# Reading the interface between a minibinder and a DUF952 protein

The target is a DUF952 domain-containing protein from Actinomycetota, possibly a single domain of it: MTRLLHITERALWDAAREAGTYEMSTRGKTLGDVGFIHCSLPEQLPGVAAFLYGGYDGPDELVVLDIDSARVTAPVRFEAARPGAEEFPHIYGPLPVDAVVEVSPWGAS

The starting design is an 88-residue minibinder: QKNKPYSKSERLRMDILERMLKELGPYDEEVKELYKEFKKARRKKDDEGIIKIIEKLMEVMKGDPEVEEDEKDFLQDLLSELKKKLKQ

Here is the predicted structure of the unmutated complex.
């Protein structure tokens, strides 16, 4: 079982829970804008958080979605931005909210 | 605020910037030079020098279709943060 993590704003997750699917990707960009939901393995998350949210000071809280890859309905691919760069898991479609098995604050100082 | 150590988040972002410069350097001689300049500026914690390097890198990346929007956003955010820090 592969654990996939996704960092986002709490308000965006709350809206997804009401809608039934999560359809955002990187900071401020939708699944439609990017083509996939950008995720990370647990060891990659600090770097992704620094890259996307390194100067973030609110007003919303950042949360980490813990995704059970077995419940993901869309294809998952491990891809890099350029040859030889780090690969990250990408979910190519909407994420059912019931695939998210835990939501934790990202607030480590 | 001279000689402040970088926070863990700042170090990670400096690592990311260094890697970007290293990865792009083989394709652009100006970026290869910026990589050398960045390593010196980083060692000296020369935030003004780093700001100038980011500004030059953003110019090189302007109009390059292979550069992702998130990479441009990262550079803009880091640039803004460093400039804000220097005004304090």
């Amino acid at each position: 079982m592969t654990r996939l993590l996704h960092i986002t704003e709490r308000a965006l997750w709350d809206a997804a829970r009401e809608a039934g699917t999560y359809e955002m990707s990187t900071r401020g960009k939708t699944l439609g804008d990017v083509g996939f939901i950008h995720c990370s393995l647990p060891e990659q998350l600090p770097g992704v958080a620094a890259f996307l949210y390194g100067g973030y000071d609110g007003p919303d809280e950042l949360v980490v979605l813990d995704i059970d890859s077995a419940r993901v309905t869309a294809p998952v691919r491990f891809e890099a931005a350029r040859p030889g760069a780090e690969e990250f898991p990408h979910i190519y479609g909407p994420l059912p909210v019931d695939a998210v098995v835990e939501v934790s604050p990202w607030g480590a100082s | 605020q001279k000689n402040k150590p970088y926070s863990k988040s700042e170090r990670l972002r400096m690592d990311i910037l260094e890697r970007m410069l290293k990865e792009l350097g083989p394709y652009d001689e100006e970026v290869k030079e910026l990589y050398k300049e960045f390593k010196k500026a980083r060692r000296k914690k020369d935030d003004e020098g780093i700001i100038k390097i980011i500004e030059k890198l953003m110019e090189v990346m302007k109009g390059d279709p292979e550069v992702e929007e998130d990479e441009k956003d990262f550079l803009q955010d880091l640039l803004s943060e460093l400039k804000k820090k220097l005004k304090q």

The site combines a largely nonpolar helical patch on the target (P46, A50, F51, L52) with loops carrying G54 and the positively charged R27, K29 and R82. The binder meets it with helices 1 and 4. All structures and binding outcomes here come from a prediction model, with nothing measured in an assay.

Each mutant is compared with the reference, the best design so far, and its edit is carried forward only if it improves on that design.

## Helix 1 along the nonpolar patch

What does S9N do near the start of helix 1? The binder's S9 only grazes the target's G54. The edit brings a predicted gain, and this mutant becomes the reference. N9 rests against G54 and hydrogen bonds to its backbone, while the binder's L24 picks up contact with the target's R82. Asparagine reaches farther than serine, probably enough to use the backbone that glycine leaves accessible.

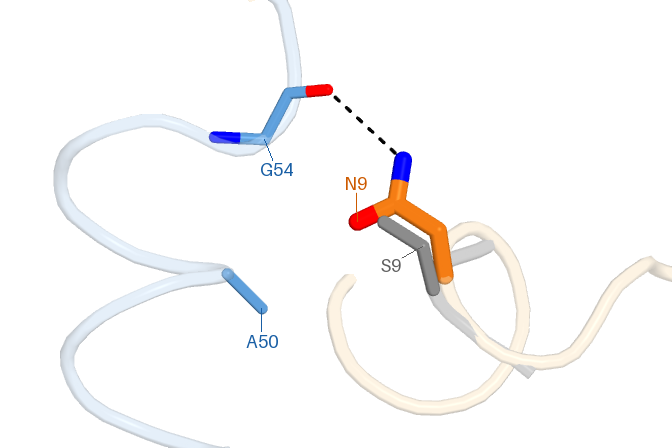
S9N beside the target's A50 and G54, with the old side chain in gray, the new one in orange and target residues in blue. In every panel, a dashed line is a polar contact in that particular model; the text counts only contacts that most of the models share.

How does I16V fare, trimming a carbon from a side chain that lies against the target's A50 and F51? It scores level with the reference, so I16 stays. V16 touches only F51. Elsewhere, the binder's L12 loses A50 and its E23 loses a salt bridge to R82, but E23 and Y27 hydrogen bond to the target backbone at E86 and P83, respectively. These changes may cancel out.

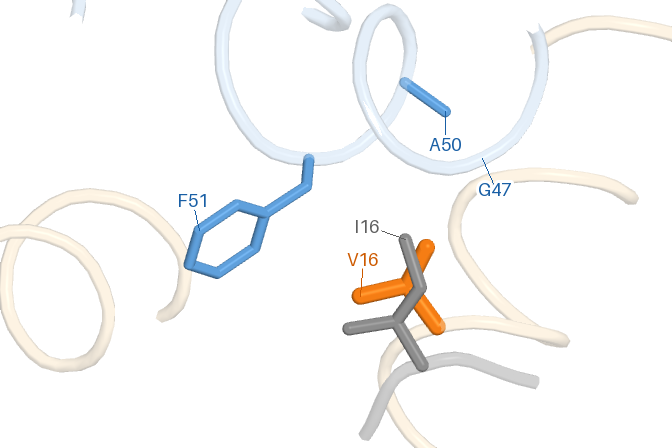
I16V with the target's G47, A50 and F51.

What happens when L12F puts a ring where leucine touches the target's A50? The predicted loss is large. F12 contacts both P46 and A50, so lost contact does not explain the result. The rigid ring may fit this surface less comfortably than leucine.

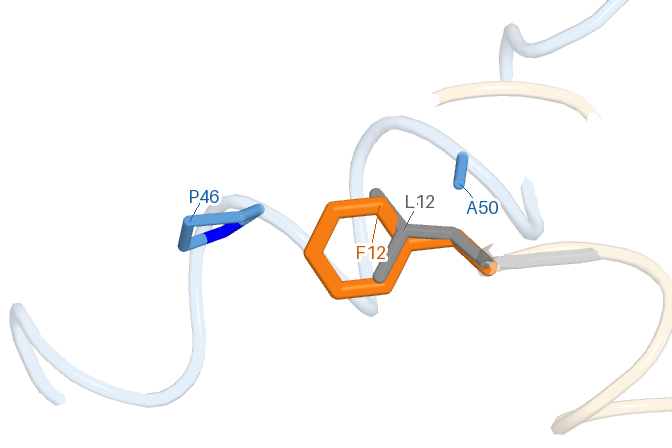
L12F beside the target's P46 and A50.

## Polar side chains around the patch

What does the extra carbon of D70E do on helix 4? The binder's D70 hydrogen bonds to T26, forms a salt bridge with K29, and nestles against both, along with F51 and L52. The mutant is predicted to bind more weakly. E70 retains the other contacts but loses K29 entirely. The charge is unchanged, so the longer chain probably misplaces it.

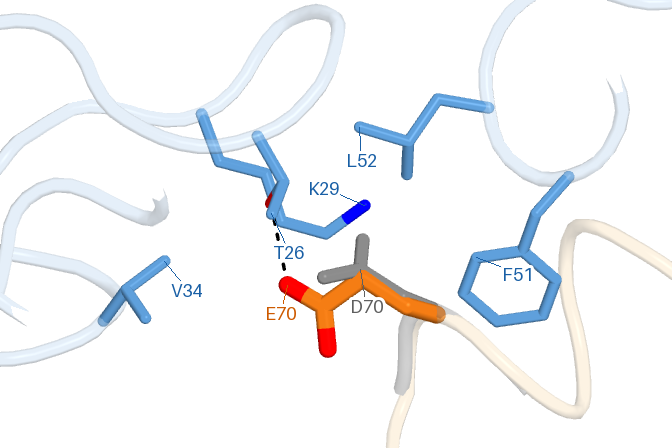
D70E among the target's T26, K29, V34, F51 and L52.

Back on helix 1, how does R13H compare with an arginine that lies across the target's A50 and G54? It scores far below the reference. H13 touches G54 alone. A short, stiff histidine seems unable to cover the surface that arginine's long chain spans.

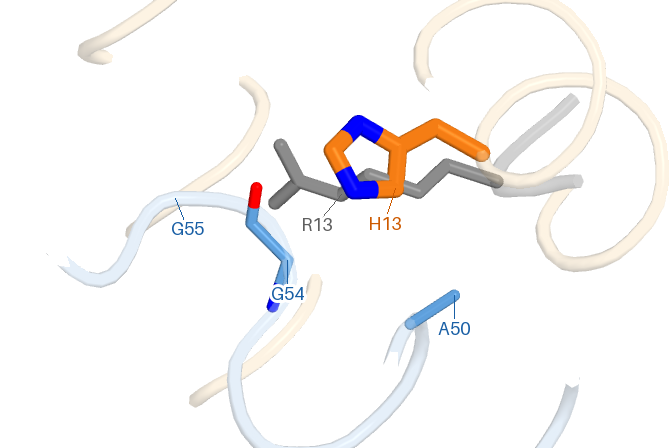
R13H near the target's A50, G54 and G55.

## Around the target's A81, R82 and F51

Does E68I matter, in a binder loop where glutamate just brushes the target's A81? Predicted binding is essentially unchanged, and E68 is kept. I68 does settle against A81, but a small nonpolar contact at the rim apparently adds little.

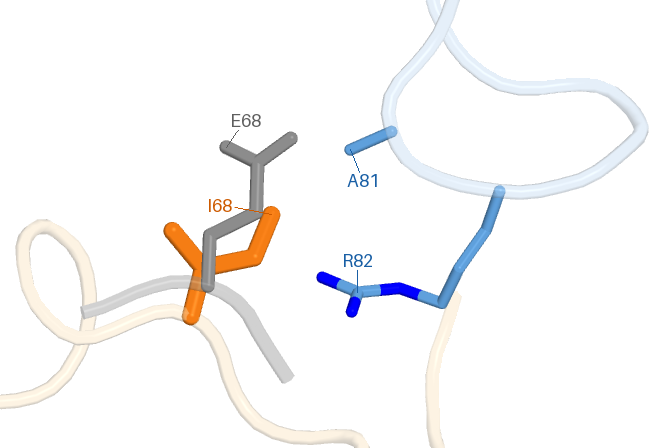
E68I next to the target's A81 and R82.

What comes of F74I, which replaces the helix 4 ring that leans on the target's F51? This mutant is far less likely to bind, by the model. No reliable bound arrangement emerges, so there are no new contacts to read. Isoleucine is still hydrophobic, which suggests that the ring's reach and flat shape matter.

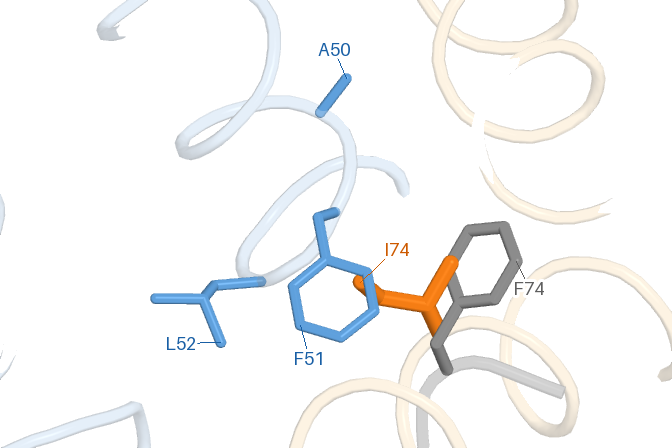
F74I laid onto the reference's pose, with the target's A50, F51 and L52.

Can M20L make a difference when the binder's M20 has no consistent contact with the target? The edit is computed to be favorable, and the mutant takes over as the reference, carrying S9N/M20L. L20 only skims R82, while the binder's R13 gains a hydrogen bond to the backbone of A50. The benefit may be indirect, with the less flexible leucine helping to seat helix 1.

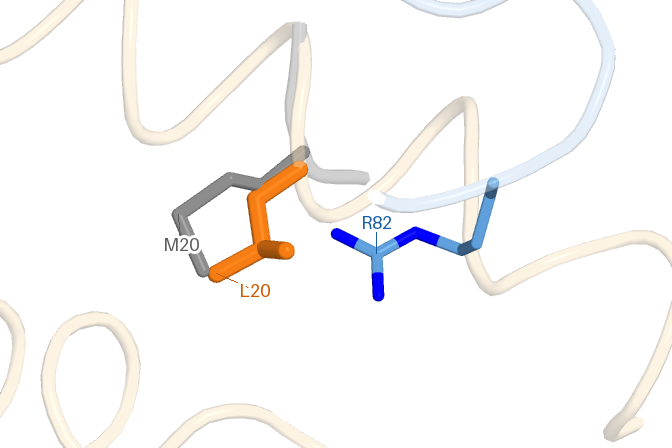
M20L near the target's R82.

What follows from shortening an acid with E71D? The binder's E71 both presses against F51 and forms a salt bridge with R82. The result is a predicted loss. D71 holds the salt bridge but leaves F51, and R13's hydrogen bond to A50 disappears. Glutamate's extra carbon probably lets one side chain serve two target residues.

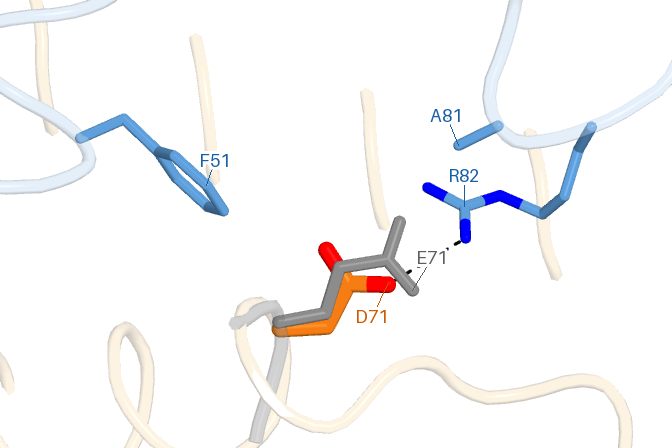
E71D with the target's F51, A81 and R82.

How does E66M play out, at a binder loop position that makes only glancing contact with R82? It scores about the same as the reference and is not carried forward. M66 lies against R82 and hydrogen bonds to it through its own backbone. These contacts may simply offset the removal of a negative charge near the arginine.

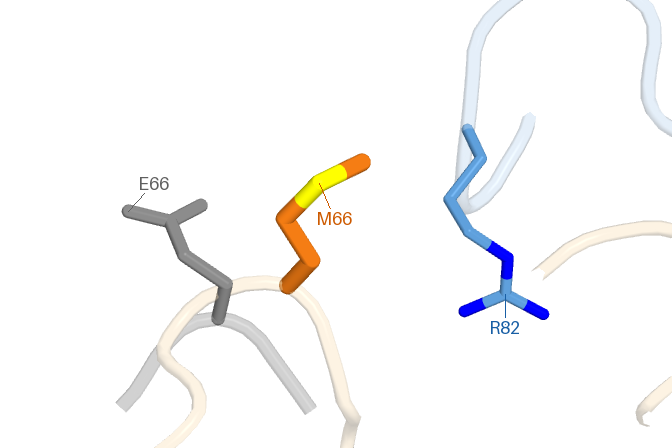
E66M beside the target's R82.

What about E71H, a ring in place of the glutamate that spans F51 and R82? The edit is computed to be strongly unfavorable, and the model cannot place the binder with confidence. Histidine is mostly neutral, so it presumably cannot stand in as the charged partner of R82.

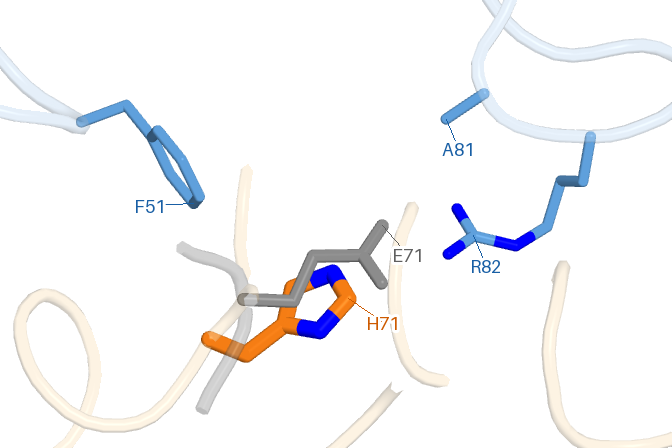
E71H near the target's F51, A81 and R82.

And E68D, which shortens the loop glutamate that brushes A81? There is no clear predicted change, so the reference stands. D68 makes no lasting target contact, and R13's hydrogen bond to A50 drops out, suggesting that this bond is not decisive alone. With isoleucine and aspartate both tolerated, position 68 looks peripheral.

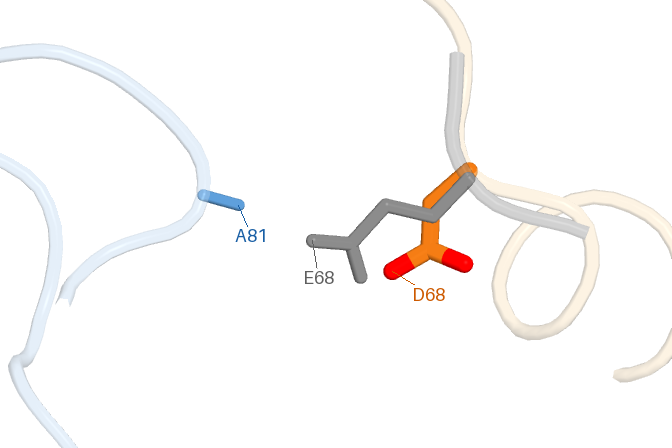
E68D beside the target's A81.

What does F74E do, setting an acid where the binder's ring meets F51? The mutant scores far below the reference and yields no dependable pose. A charge is a poor match for this nonpolar surface, but isoleucine also costs heavily here, so the missing ring is the likely common cause.

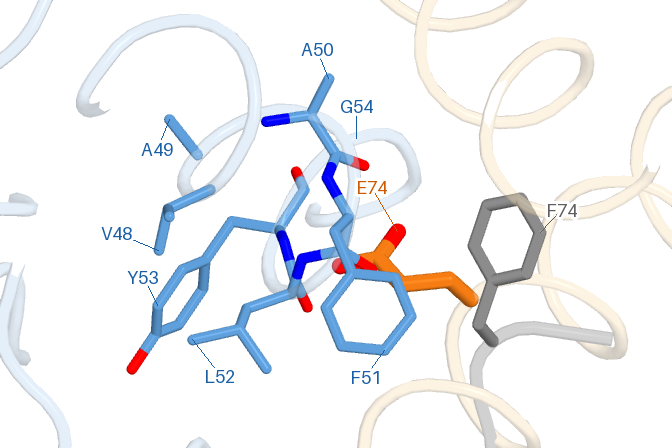
F74E laid onto the reference's pose, with the target's V48 through G54, including F51.

## Helices 1 and 4 facing R82

How does helix 1 respond to L24P, where leucine rests on the target's R82? The mutant is predicted to bind more weakly. P24 hardly reaches R82, and the binder's E71 loses its contact with F51. Proline lacks a backbone NH for helical hydrogen bonding, so it may distort the helix as well as shrink the contact.

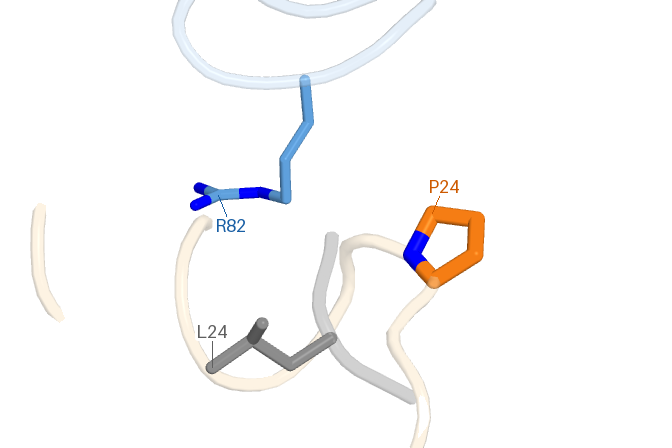
L24P next to the target's R82.

What is the effect of E23R, reversing the charge on a binder residue that forms a salt bridge with R82? It produces a large predicted loss, with no trustworthy model of the complex. Two arginines would now face each other, likely turning attraction into repulsion.

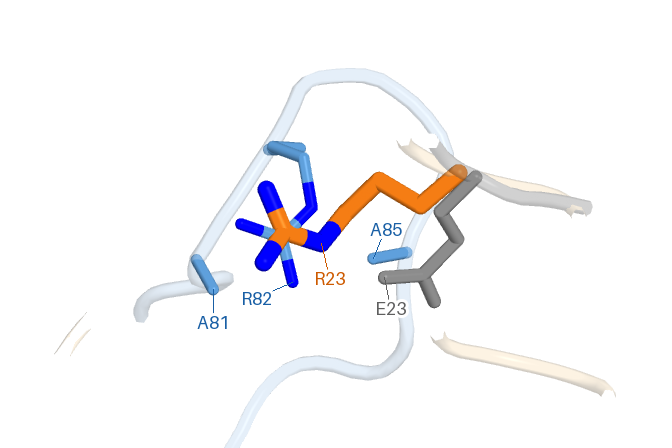
E23R laid onto the reference's pose, with the target's A81, R82 and A85.

What does E71Q show, keeping the length of the glutamate that touches F51 and R82 while removing its charge? By the model, the mutant is much less likely to bind. Q71 makes only faint contact with either residue, and the binder's L24 comes away from R82. Aspartate costs less than either glutamine or histidine here, so charge appears to matter most, with length refining the fit.

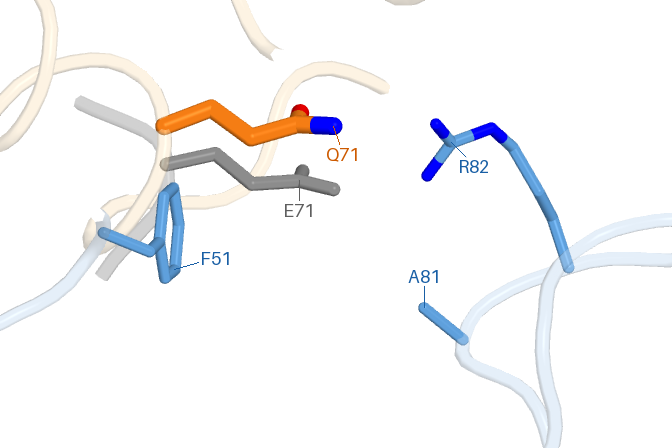
E71Q with the target's F51, A81 and R82.

## The whole interface

The best design carries S9N/M20L, scores far above the start and has a confidently predicted interface: QKNKPYSKNERLRMDILERLLKELGPYDEEVKELYKEFKKARRKKDDEGIIKIIEKLMEVMKGDPEVEEDEKDFLQDLLSELKKKLKQ

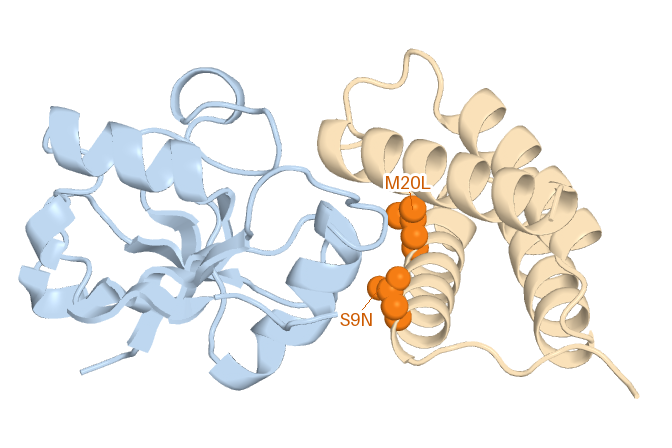
The final complex, with the target in pale blue, the binder in pale orange and the S9N/M20L side chains as orange spheres.

The predictions favor a closely fitted nonpolar center surrounded by well-placed acids. In the center, the binder's F74 supplies an aromatic ring against the target's F51, L12 covers P46 and A50, and position 16 accepts isoleucine or valine. Alongside, the long R13 lies over A50 and G54, and N9 reaches the backbone of G54. Leucine is preferred to methionine at 20, despite little direct contact.

At the target's R82, the model favors glutamates at binder positions 23 and 71, with L24 alongside. Toward T26 and K29, it prefers the shorter aspartate at 70. The binder's D73 and D77 also pair with K29 and R27, respectively, though neither is tested here.

The predictions argue against removing the ring at 74, adding one at 12, shortening R13 to histidine, placing proline at 24, swapping acid lengths at 70 or 71, and neutralizing E71 or reversing the charge of E23. Extra contacts from loop positions 66 and 68 bring no computed benefit.